Designing a minibinder against a YcgL domain protein

How does a small protein grip a surface that mixes strand backbone, greasy side chains and charges? Backbone groups need well-aligned hydrogen-bond partners, hydrophobic groups need a matching shape, and charges resist losing their water. This is the problem posed by the YcgL domain-containing protein OPDIPICF_02519, from a BD1-7 clade bacterium.

Target sequence: MKKDMNSKLLCSVYRSASREGMYLYVKTSDELSKVPDALISLLGQPELVMKFLVVPEKSVARVTGQAVMDAIEEKGFYLQMPLVEDDDMADIAQKNSKLNKLA

The starting minibinder has 91 residues: SEFRELFERAYAEDPEESYYGGMGPVYAHDLSKKDAEELKREFEKAGAKVEVEKEKSGKYAIAAYPKKNVNEKAYYRAFLRLMRRALRLPQ

Predicted starting complex, target first:
């Protein structure tokens, strides 16, 4: 029986210098080591802005903590995309979200 | 830094105590003085211990640690407000 106490993650959040509104969530102990070089280049010099404990049942930005934890466990990071305010931006955001899934 | 060390020590020494209010401690930096002071009041009102430090840049860092008797809803609201300010999210 898996204990819920082990369902938590110390997370660091990095701000993109080049892409306003994009953020990387990673395991704090890993820093940026699990983030592909191509993504680092796209984001510019990511800057640490926040640390917090992700728990599965609490929302983080616009997603559940579980979704953030799953992405970090699978890929080593979670990439948060900017908010979308119209249909044209929705198409762009959906394309970037698909890239986030593949990366 | 002292905030990183406090975070890791609190987590290692008593993980269950670190999760009062359904959430653990939180740290953010690069905040304006006004934001750090407002968030300090909000976190303290919720029942958290708060540390604020002026950085060399002239900006401010904040760490909040929920206490045993924390108001869970108020702490989570303060956490979300901190996140919006630190990440420059709308609202």
């Amino acid at each position: 029986m898996k204990k819920d106490m082990n369902s938590k993650l110390l997370c660091s959040v990095y701000r993109s210098a080049s892409r306003e509104g994009m953020y990387l969530y990673v395991k704090t102990s890993d820093e940026l080591s699990k983030v592909p070089d191509a993504l680092i280049s796209l984001l510019g010099q990511p800057e640490l802005v926040m640390k917090f404990l992700v728990v599965p049942e609490k929302s983080v930005a616009r997603v559940t903590g579980q979704a953030v934890m799953d992405a970090i466990e699978e890929k080593g990071f979670y990439l948060q995309m900017p908010l979308v305010e119209d249909d044209d931006m929705a198409d762009i955001a959906q394309k970037n979200s698909k890239l986030n899934k593949l990366a | 830094s002292e905030f990183r060390e406090l975070f890791e020590r609190a987590y290692a020494e008593d993980p269950e105590e670190s999760y009062y209010g359904g959430m653990g401690p939180v740290y953010a930096h690069d905040l304006s003085k006004k934001d750090a002071e407002e968030l300090k009041r909000e976190f303290e009102k919720a029942g958290a211990k708060v540390e604020v430090e002026k950085e060399k840049s002239g900006k401010y860092a904040i760490a909040a640690y929920p206490k045993k008797n924390v108001n869970e809803k108020a702490y989570y609201r303060a956490f979300l407000r901190l996140m919006r300010r630190a990440l420059r999210l709308p609202q």

All structures and outcomes here are computed predictions, not measurements, and real binding may differ. Every change is in the binder, and each variant is built on and compared with the reference, the best design so far.

Problem: What follows from p.Glu16Ala + p.Leu87Tyr, in helices 2 and 4?

Solution: The variant is less likely to bind, by the model. Position 16 has no steady contact either way. Tyr87 keeps leucine's contacts with target Val13 and Tyr23, adds Val49 and Met50, and hydrogen-bonds to Tyr25, but binder Ala28 loses target Met50. The ring may crowd the site, although neither change is tested alone.

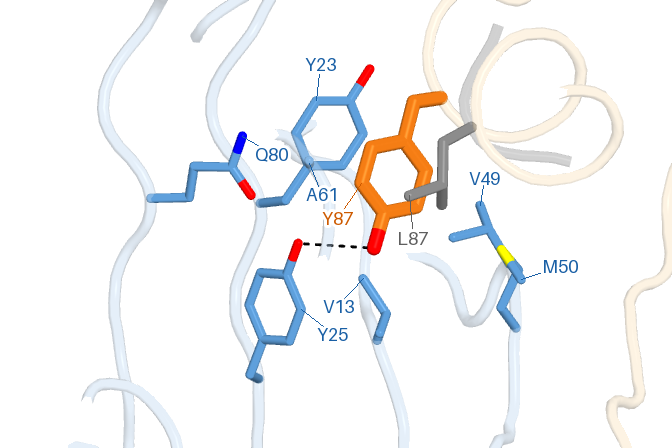
The p.Leu87Tyr change, old side chain gray and new orange, with target residues including Val13, Tyr23 and Tyr25 in blue. Dashes in these pictures mark polar contacts in a single prediction; only those that persist from model to model count as bonds in the text.

Problem: How does p.Met23Leu + p.Ala28Leu, in a loop and strand 1, fare?

Solution: The model finds binding far less likely. Leu23 gives up methionine's contact with target Lys58, while Leu28 meets only target Met50, as alanine does. Lost reach in the loop or excess bulk on the strand could be responsible.

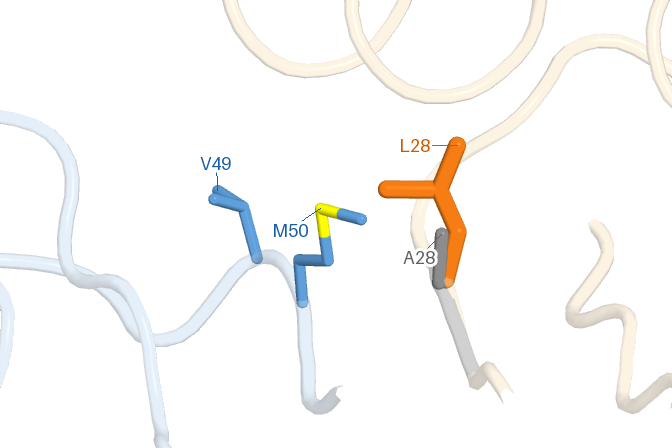
The p.Ala28Leu change beside target Val49 and Met50.

Problem: What does p.Val26Leu do in strand 1?

Solution: Predicted binding becomes less likely. Both side chains rest against target Phe52, so the contacts offer little explanation. Valine branches near the backbone and generally suits strands better, which may matter here.

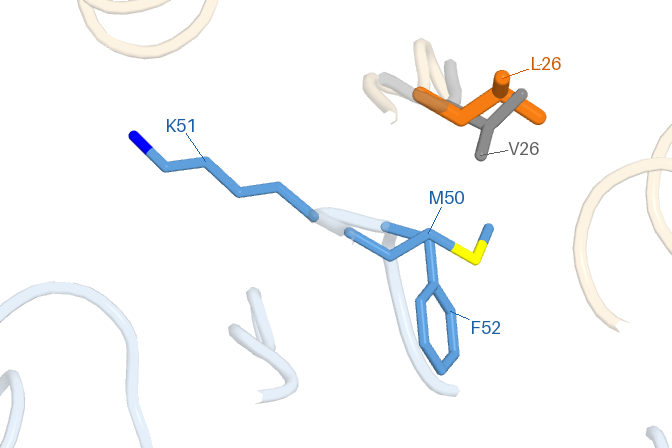
The p.Val26Leu change with target Met50, Lys51 and Phe52.

Problem: And p.Val26Gly, at the same position?

Solution: This variant is also less likely to bind, by the model. Glycine only grazes target Lys51 and Phe52, and it makes a backbone more flexible. Together with leucine, it suggests that valine's size and shape suit this spot.

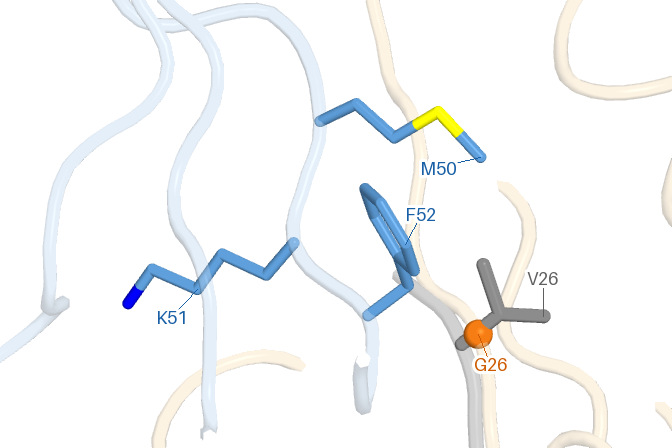
The p.Val26Gly change near target Lys51 and Phe52.

Problem: What happens with p.Asp30Ser, in the loop after strand 1?

Solution: The modelled chance of binding is about the same, and the reference stays. Aspartate forms a salt bridge with target Arg15 but lies near the like charge of target Glu47. Serine removes both attraction and repulsion, which may cancel.

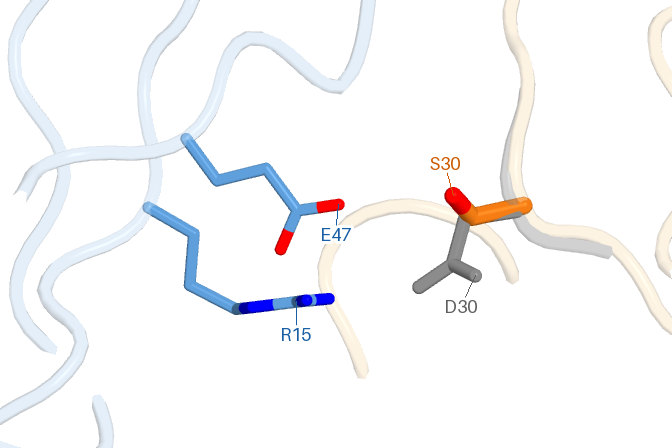
The p.Asp30Ser change with target Arg15 and Glu47.

Problem: What comes of p.Arg4Glu, in helix 1?

Solution: The variant is more likely to bind, by the model, and becomes the reference. Arginine holds a positive charge near target Lys51, whereas glutamate lies against that lysine and forms a salt bridge. Binder Pro25 also gains a backbone hydrogen bond with target Leu53. Turning repulsion into attraction is the probable benefit.

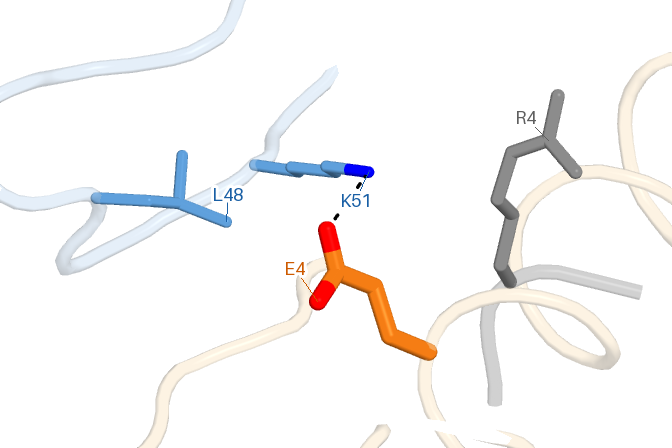
The p.Arg4Glu change beside target Leu48 and Lys51.

Problem: With Glu4 in place, what does p.Tyr11Asp + p.Tyr27Phe do in helix 1 and strand 1?

Solution: The prediction hardly moves, and neither change is kept. Asp11 loses tyrosine's contacts with target Leu10 and Leu53. Phe27 preserves both the backbone hydrogen bond and the packing with target Lys51, suggesting that the hydroxyl of Tyr27 is dispensable.

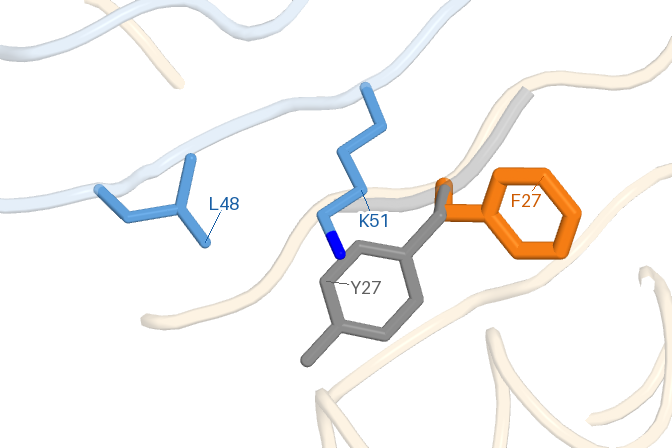
The p.Tyr27Phe change with target Leu48 and Lys51.

Problem: How does p.Ala86Met, in helix 4, compare?

Solution: Binding is about as likely as before in the model, so alanine stays. Methionine keeps target Met50 and reaches Val49, but the backbone hydrogen bond to target Arg15 disappears. This looks like an even trade.

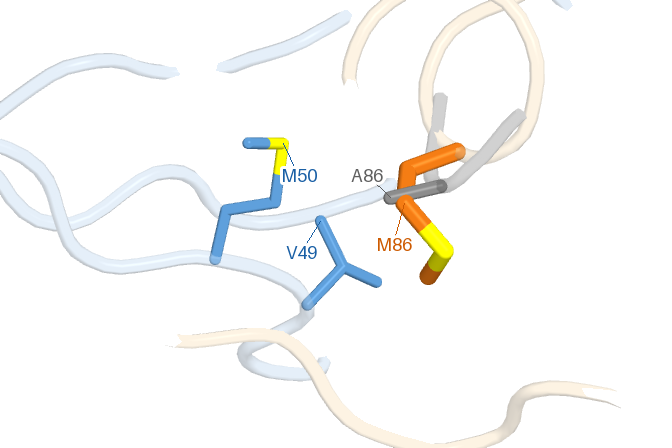
The p.Ala86Met change near target Val49 and Met50.

Problem: What about p.Tyr76Phe + p.Leu87Met, both in helix 4?

Solution: The model sees little difference, and the reference holds. Phe76 still touches target Lys58 but lacks the hydroxyl that bonds to the backbone of target Ser59. Met87 retains target Val13 and Tyr23 and exchanges Val49 for Met50, so a flexible hydrophobic chain seems acceptable there.

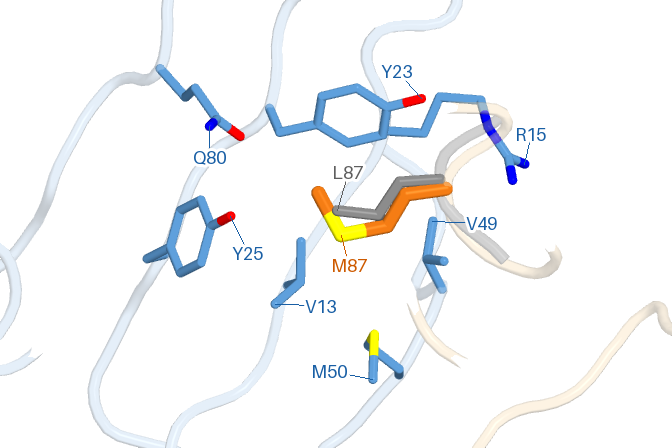
The p.Leu87Met change among target Val13, Tyr23, Val49 and Met50.

Problem: Where does p.Glu4Met + p.Gly24Ala, in helix 1 and a loop, lead?

Solution: By the model, binding is less likely. Met4 touches target Leu48 and Lys51 but cannot form the salt bridge. Ala24 sits more firmly against target Leu53, yet binder Pro25 loses its backbone hydrogen bond to that residue. Either polar loss might outweigh the added packing.

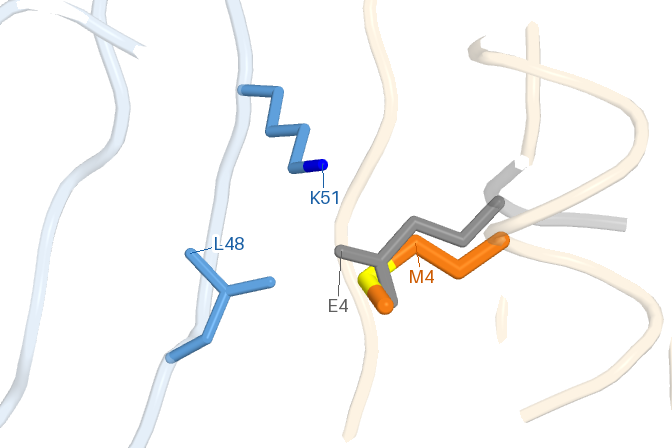
The p.Glu4Met change beside target Leu48 and Lys51.

Problem: What is the effect of p.Glu8Val + p.His29Asn, in helix 1 and just past strand 1?

Solution: The model makes this variant more likely to bind, and both changes enter the reference. Val8 still touches target Lys51, though glutamate's salt bridge to it and contact with target Thr28 are gone. Asn29 keeps histidine's hydrogen bonds to the backbone of target Leu48 and Val49. The contacts do not explain the gain, but with binder Glu4 present, a second acid may be unnecessary.

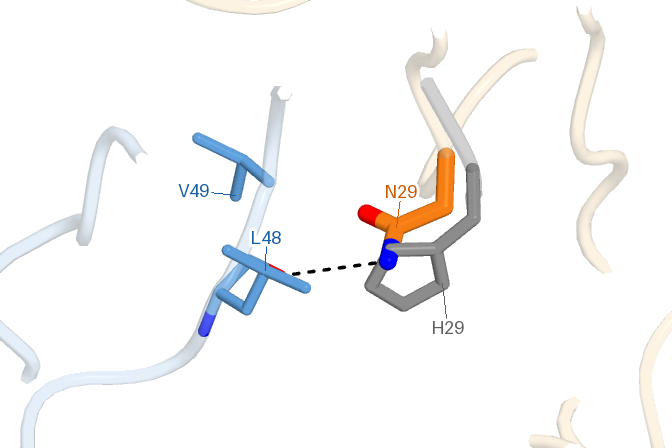
The p.His29Asn change with target Leu48 and Val49.

Problem: What does p.Tyr65Ile do in strand 3?

Solution: The predicted likelihood of binding is essentially unchanged, and tyrosine stays. Neither residue makes steady contact with the target, which fits a position outside the interface.

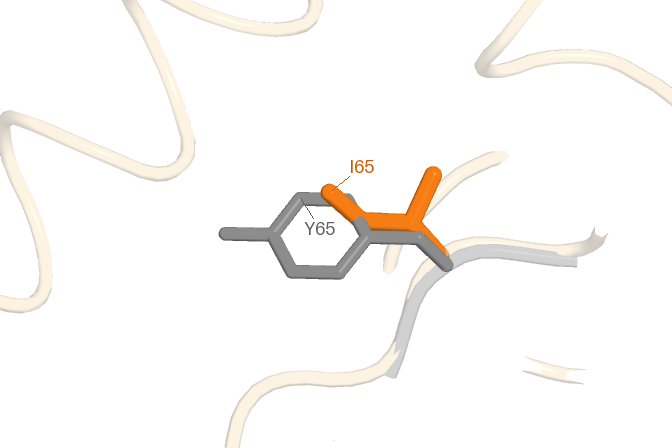
The p.Tyr65Ile change, with no target residue close enough to draw.

Problem: How does p.Tyr27Thr + p.Leu87Trp, in strand 1 and helix 4, turn out?

Solution: It is far less likely to bind, by the model. Thr27 keeps the backbone hydrogen bond with target Lys51 but no longer packs against it. Trp87 loses target Val49 while adding Tyr25, Met50 and Ala61. Removing one ring, squeezing in another, or both could account for the drop.

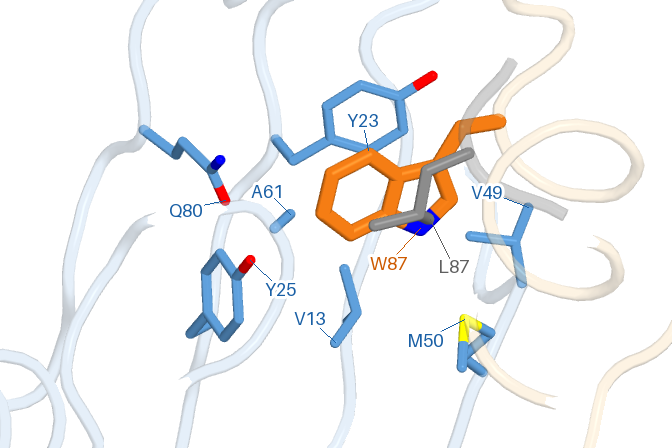
The p.Leu87Trp change among target Val13, Tyr23, Tyr25, Met50 and Ala61.

Problem: What results from p.Phe3Leu + p.Val70Ala, in helix 1 and a loop?

Solution: Binding becomes more likely in the model, and the pair is carried forward. Neither position has a steady target contact before or after. Binder Tyr19 gains a hydrogen bond to the backbone of target Met5 and leaves target Leu53. The smaller side chains may let the binder settle differently, but the contacts give no direct explanation.

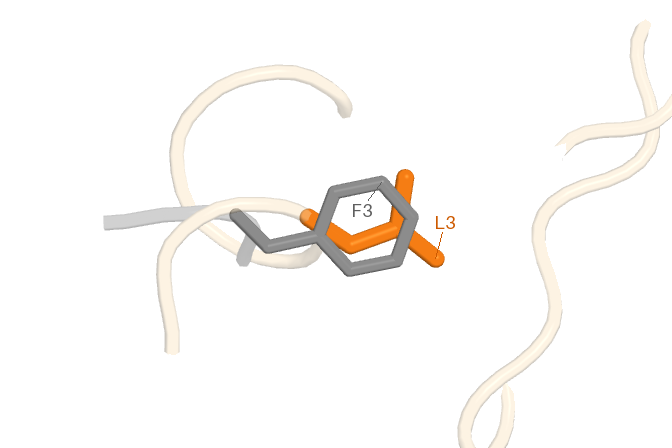
The p.Phe3Leu change, with no target residue near enough to show.

Problem: What about p.Glu16Pro + p.Leu82Tyr, in helices 2 and 4?

Solution: The computed chance of binding falls sharply. Position 16 shifts from target Lys3 to Lys8, while Tyr82 meets target Met50 just as leucine does. Binder Tyr19 loses target Met5 and Lys8, and binder Val26 loses target Phe52. Proline may distort its helix, or the larger ring may displace its neighbours.

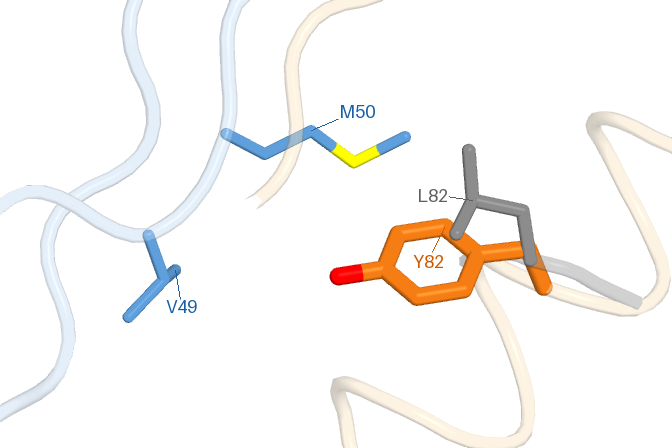
The p.Leu82Tyr change beside target Val49 and Met50.

Problem: How does p.Val8Glu + p.Tyr27Met, in helix 1 and strand 1, fare?

Solution: The model judges it far less likely to bind. Glu8 regains its salt bridge with target Lys51, and Met27 keeps both backbone bonding and packing with that lysine. Elsewhere, contacts with target Met5, Leu48 and Val60 are lost. Methionine may be a poor substitute for a flat ring, though the return of Glu8 could also contribute.

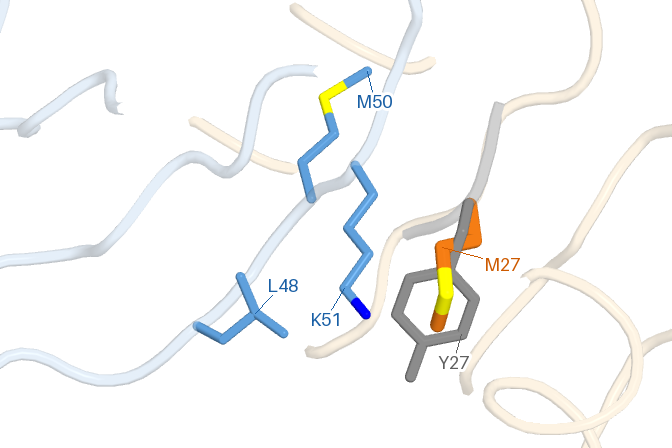
The p.Tyr27Met change with target Leu48, Met50 and Lys51.

Problem: What follows from p.Ala10Ile + p.Asn29Arg, in helix 1 and the loop after strand 1?

Solution: Predicted binding stays about level, and neither change is adopted. Position 10 has no steady target contact. Arg29 preserves the hydrogen bonds to target Leu48 and Val49 and adds a salt bridge with Glu47. The cost of ordering a long, hydrated side chain may offset that attraction.

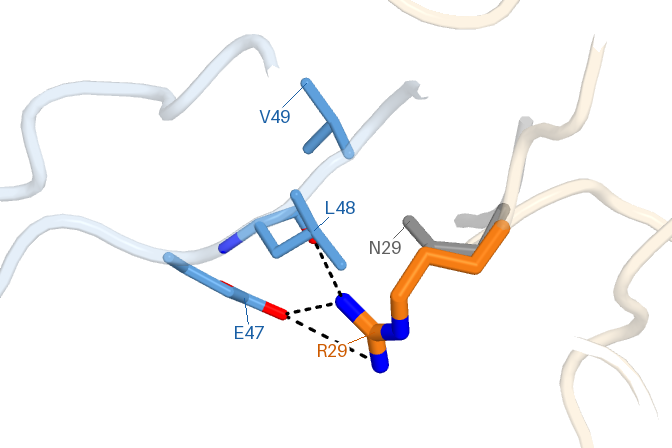
The p.Asn29Arg change near target Glu47, Leu48 and Val49.

Problem: What does p.Tyr27Lys do on its own in strand 1?

Solution: The variant is far less likely to bind, by the model. The backbone hydrogen bond with target Lys51 survives, but the packing goes, as does the salt bridge from binder Glu4. Replacing a ring with a positive charge beside that lysine probably disrupts the whole cluster.

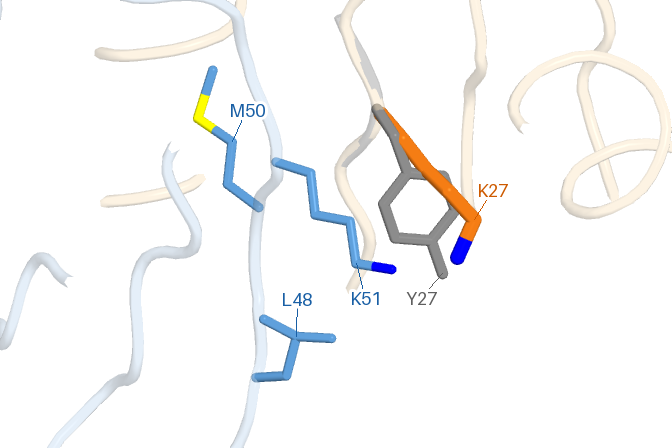
The p.Tyr27Lys change beside target Leu48, Met50 and Lys51.

Problem: And p.Tyr27Arg + p.Arg88Lys, in strand 1 and the loop after helix 4?

Solution: Here too the model finds binding far less likely. Arg27 keeps only the backbone bond with target Lys51, and binder Glu4 and Val8 stop packing against that lysine. Lys88 remains a like charge near target Arg15 but no longer rests on it. The lysine result at position 27 makes Arg27 the stronger suspect, without clearing Lys88.

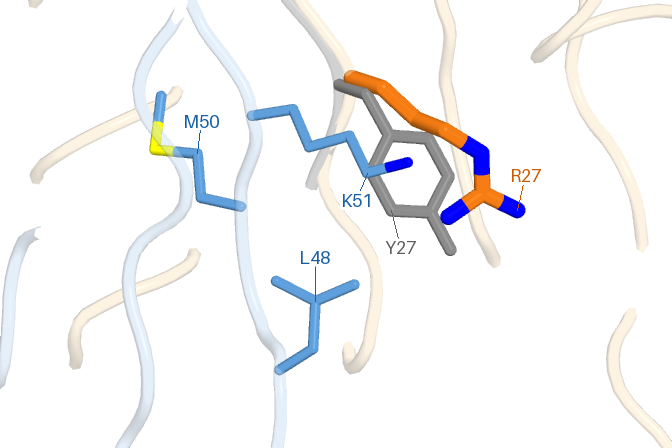
The p.Tyr27Arg change with target Leu48, Met50 and Lys51.

The best design overall carries p.Phe3Leu + p.Arg4Glu + p.Glu8Val + p.His29Asn + p.Val70Ala. By the model, it is far more likely to bind than the start, and its interface is predicted with confidence.

Final sequence: SELEELFVRAYAEDPEESYYGGMGPVYANDLSKKDAEELKREFEKAGAKVEVEKEKSGKYAIAAYPKKNANEKAYYRAFLRLMRRALRLPQ

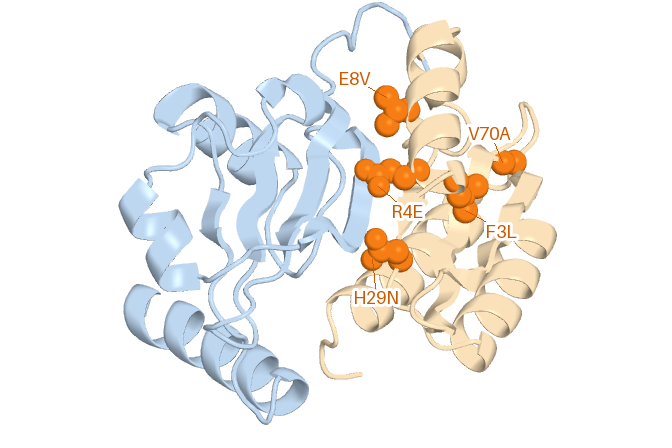
The final complex, with the target pale blue, the binder pale orange and side chains that differ from the start as orange spheres.

What, then, does this target want? The predictions favor a binder strand paired with the target's, through backbone hydrogen bonds from binder positions 27 and 29 to target Lys51 and Val49. Around that lysine they favor an acid at binder position 4 and an aromatic ring at 27. Valine is the preferred residue among those tried at 26, against target Phe52. Binder Val8 with Asn29, and Leu3 with Ala70, are favored as pairs, with individual contributions unknown.

Beside the strand, the modelled interface uses hydrophobic side chains from helix 4. Binder Phe79, Leu82 and Met83 together cover target Met50, Phe52 and Val60, while leucine or methionine at 87 fits against target Val13 and Tyr23.

The predictions argue against positive charge near target Lys51 and against removing the ring at binder position 27. Extra bulk at 28, large rings at 82 or 87, and proline at 16 also deserve caution, although each appears only alongside another change. Matching charge and shape seems to count for more in these predictions than simply adding contacts.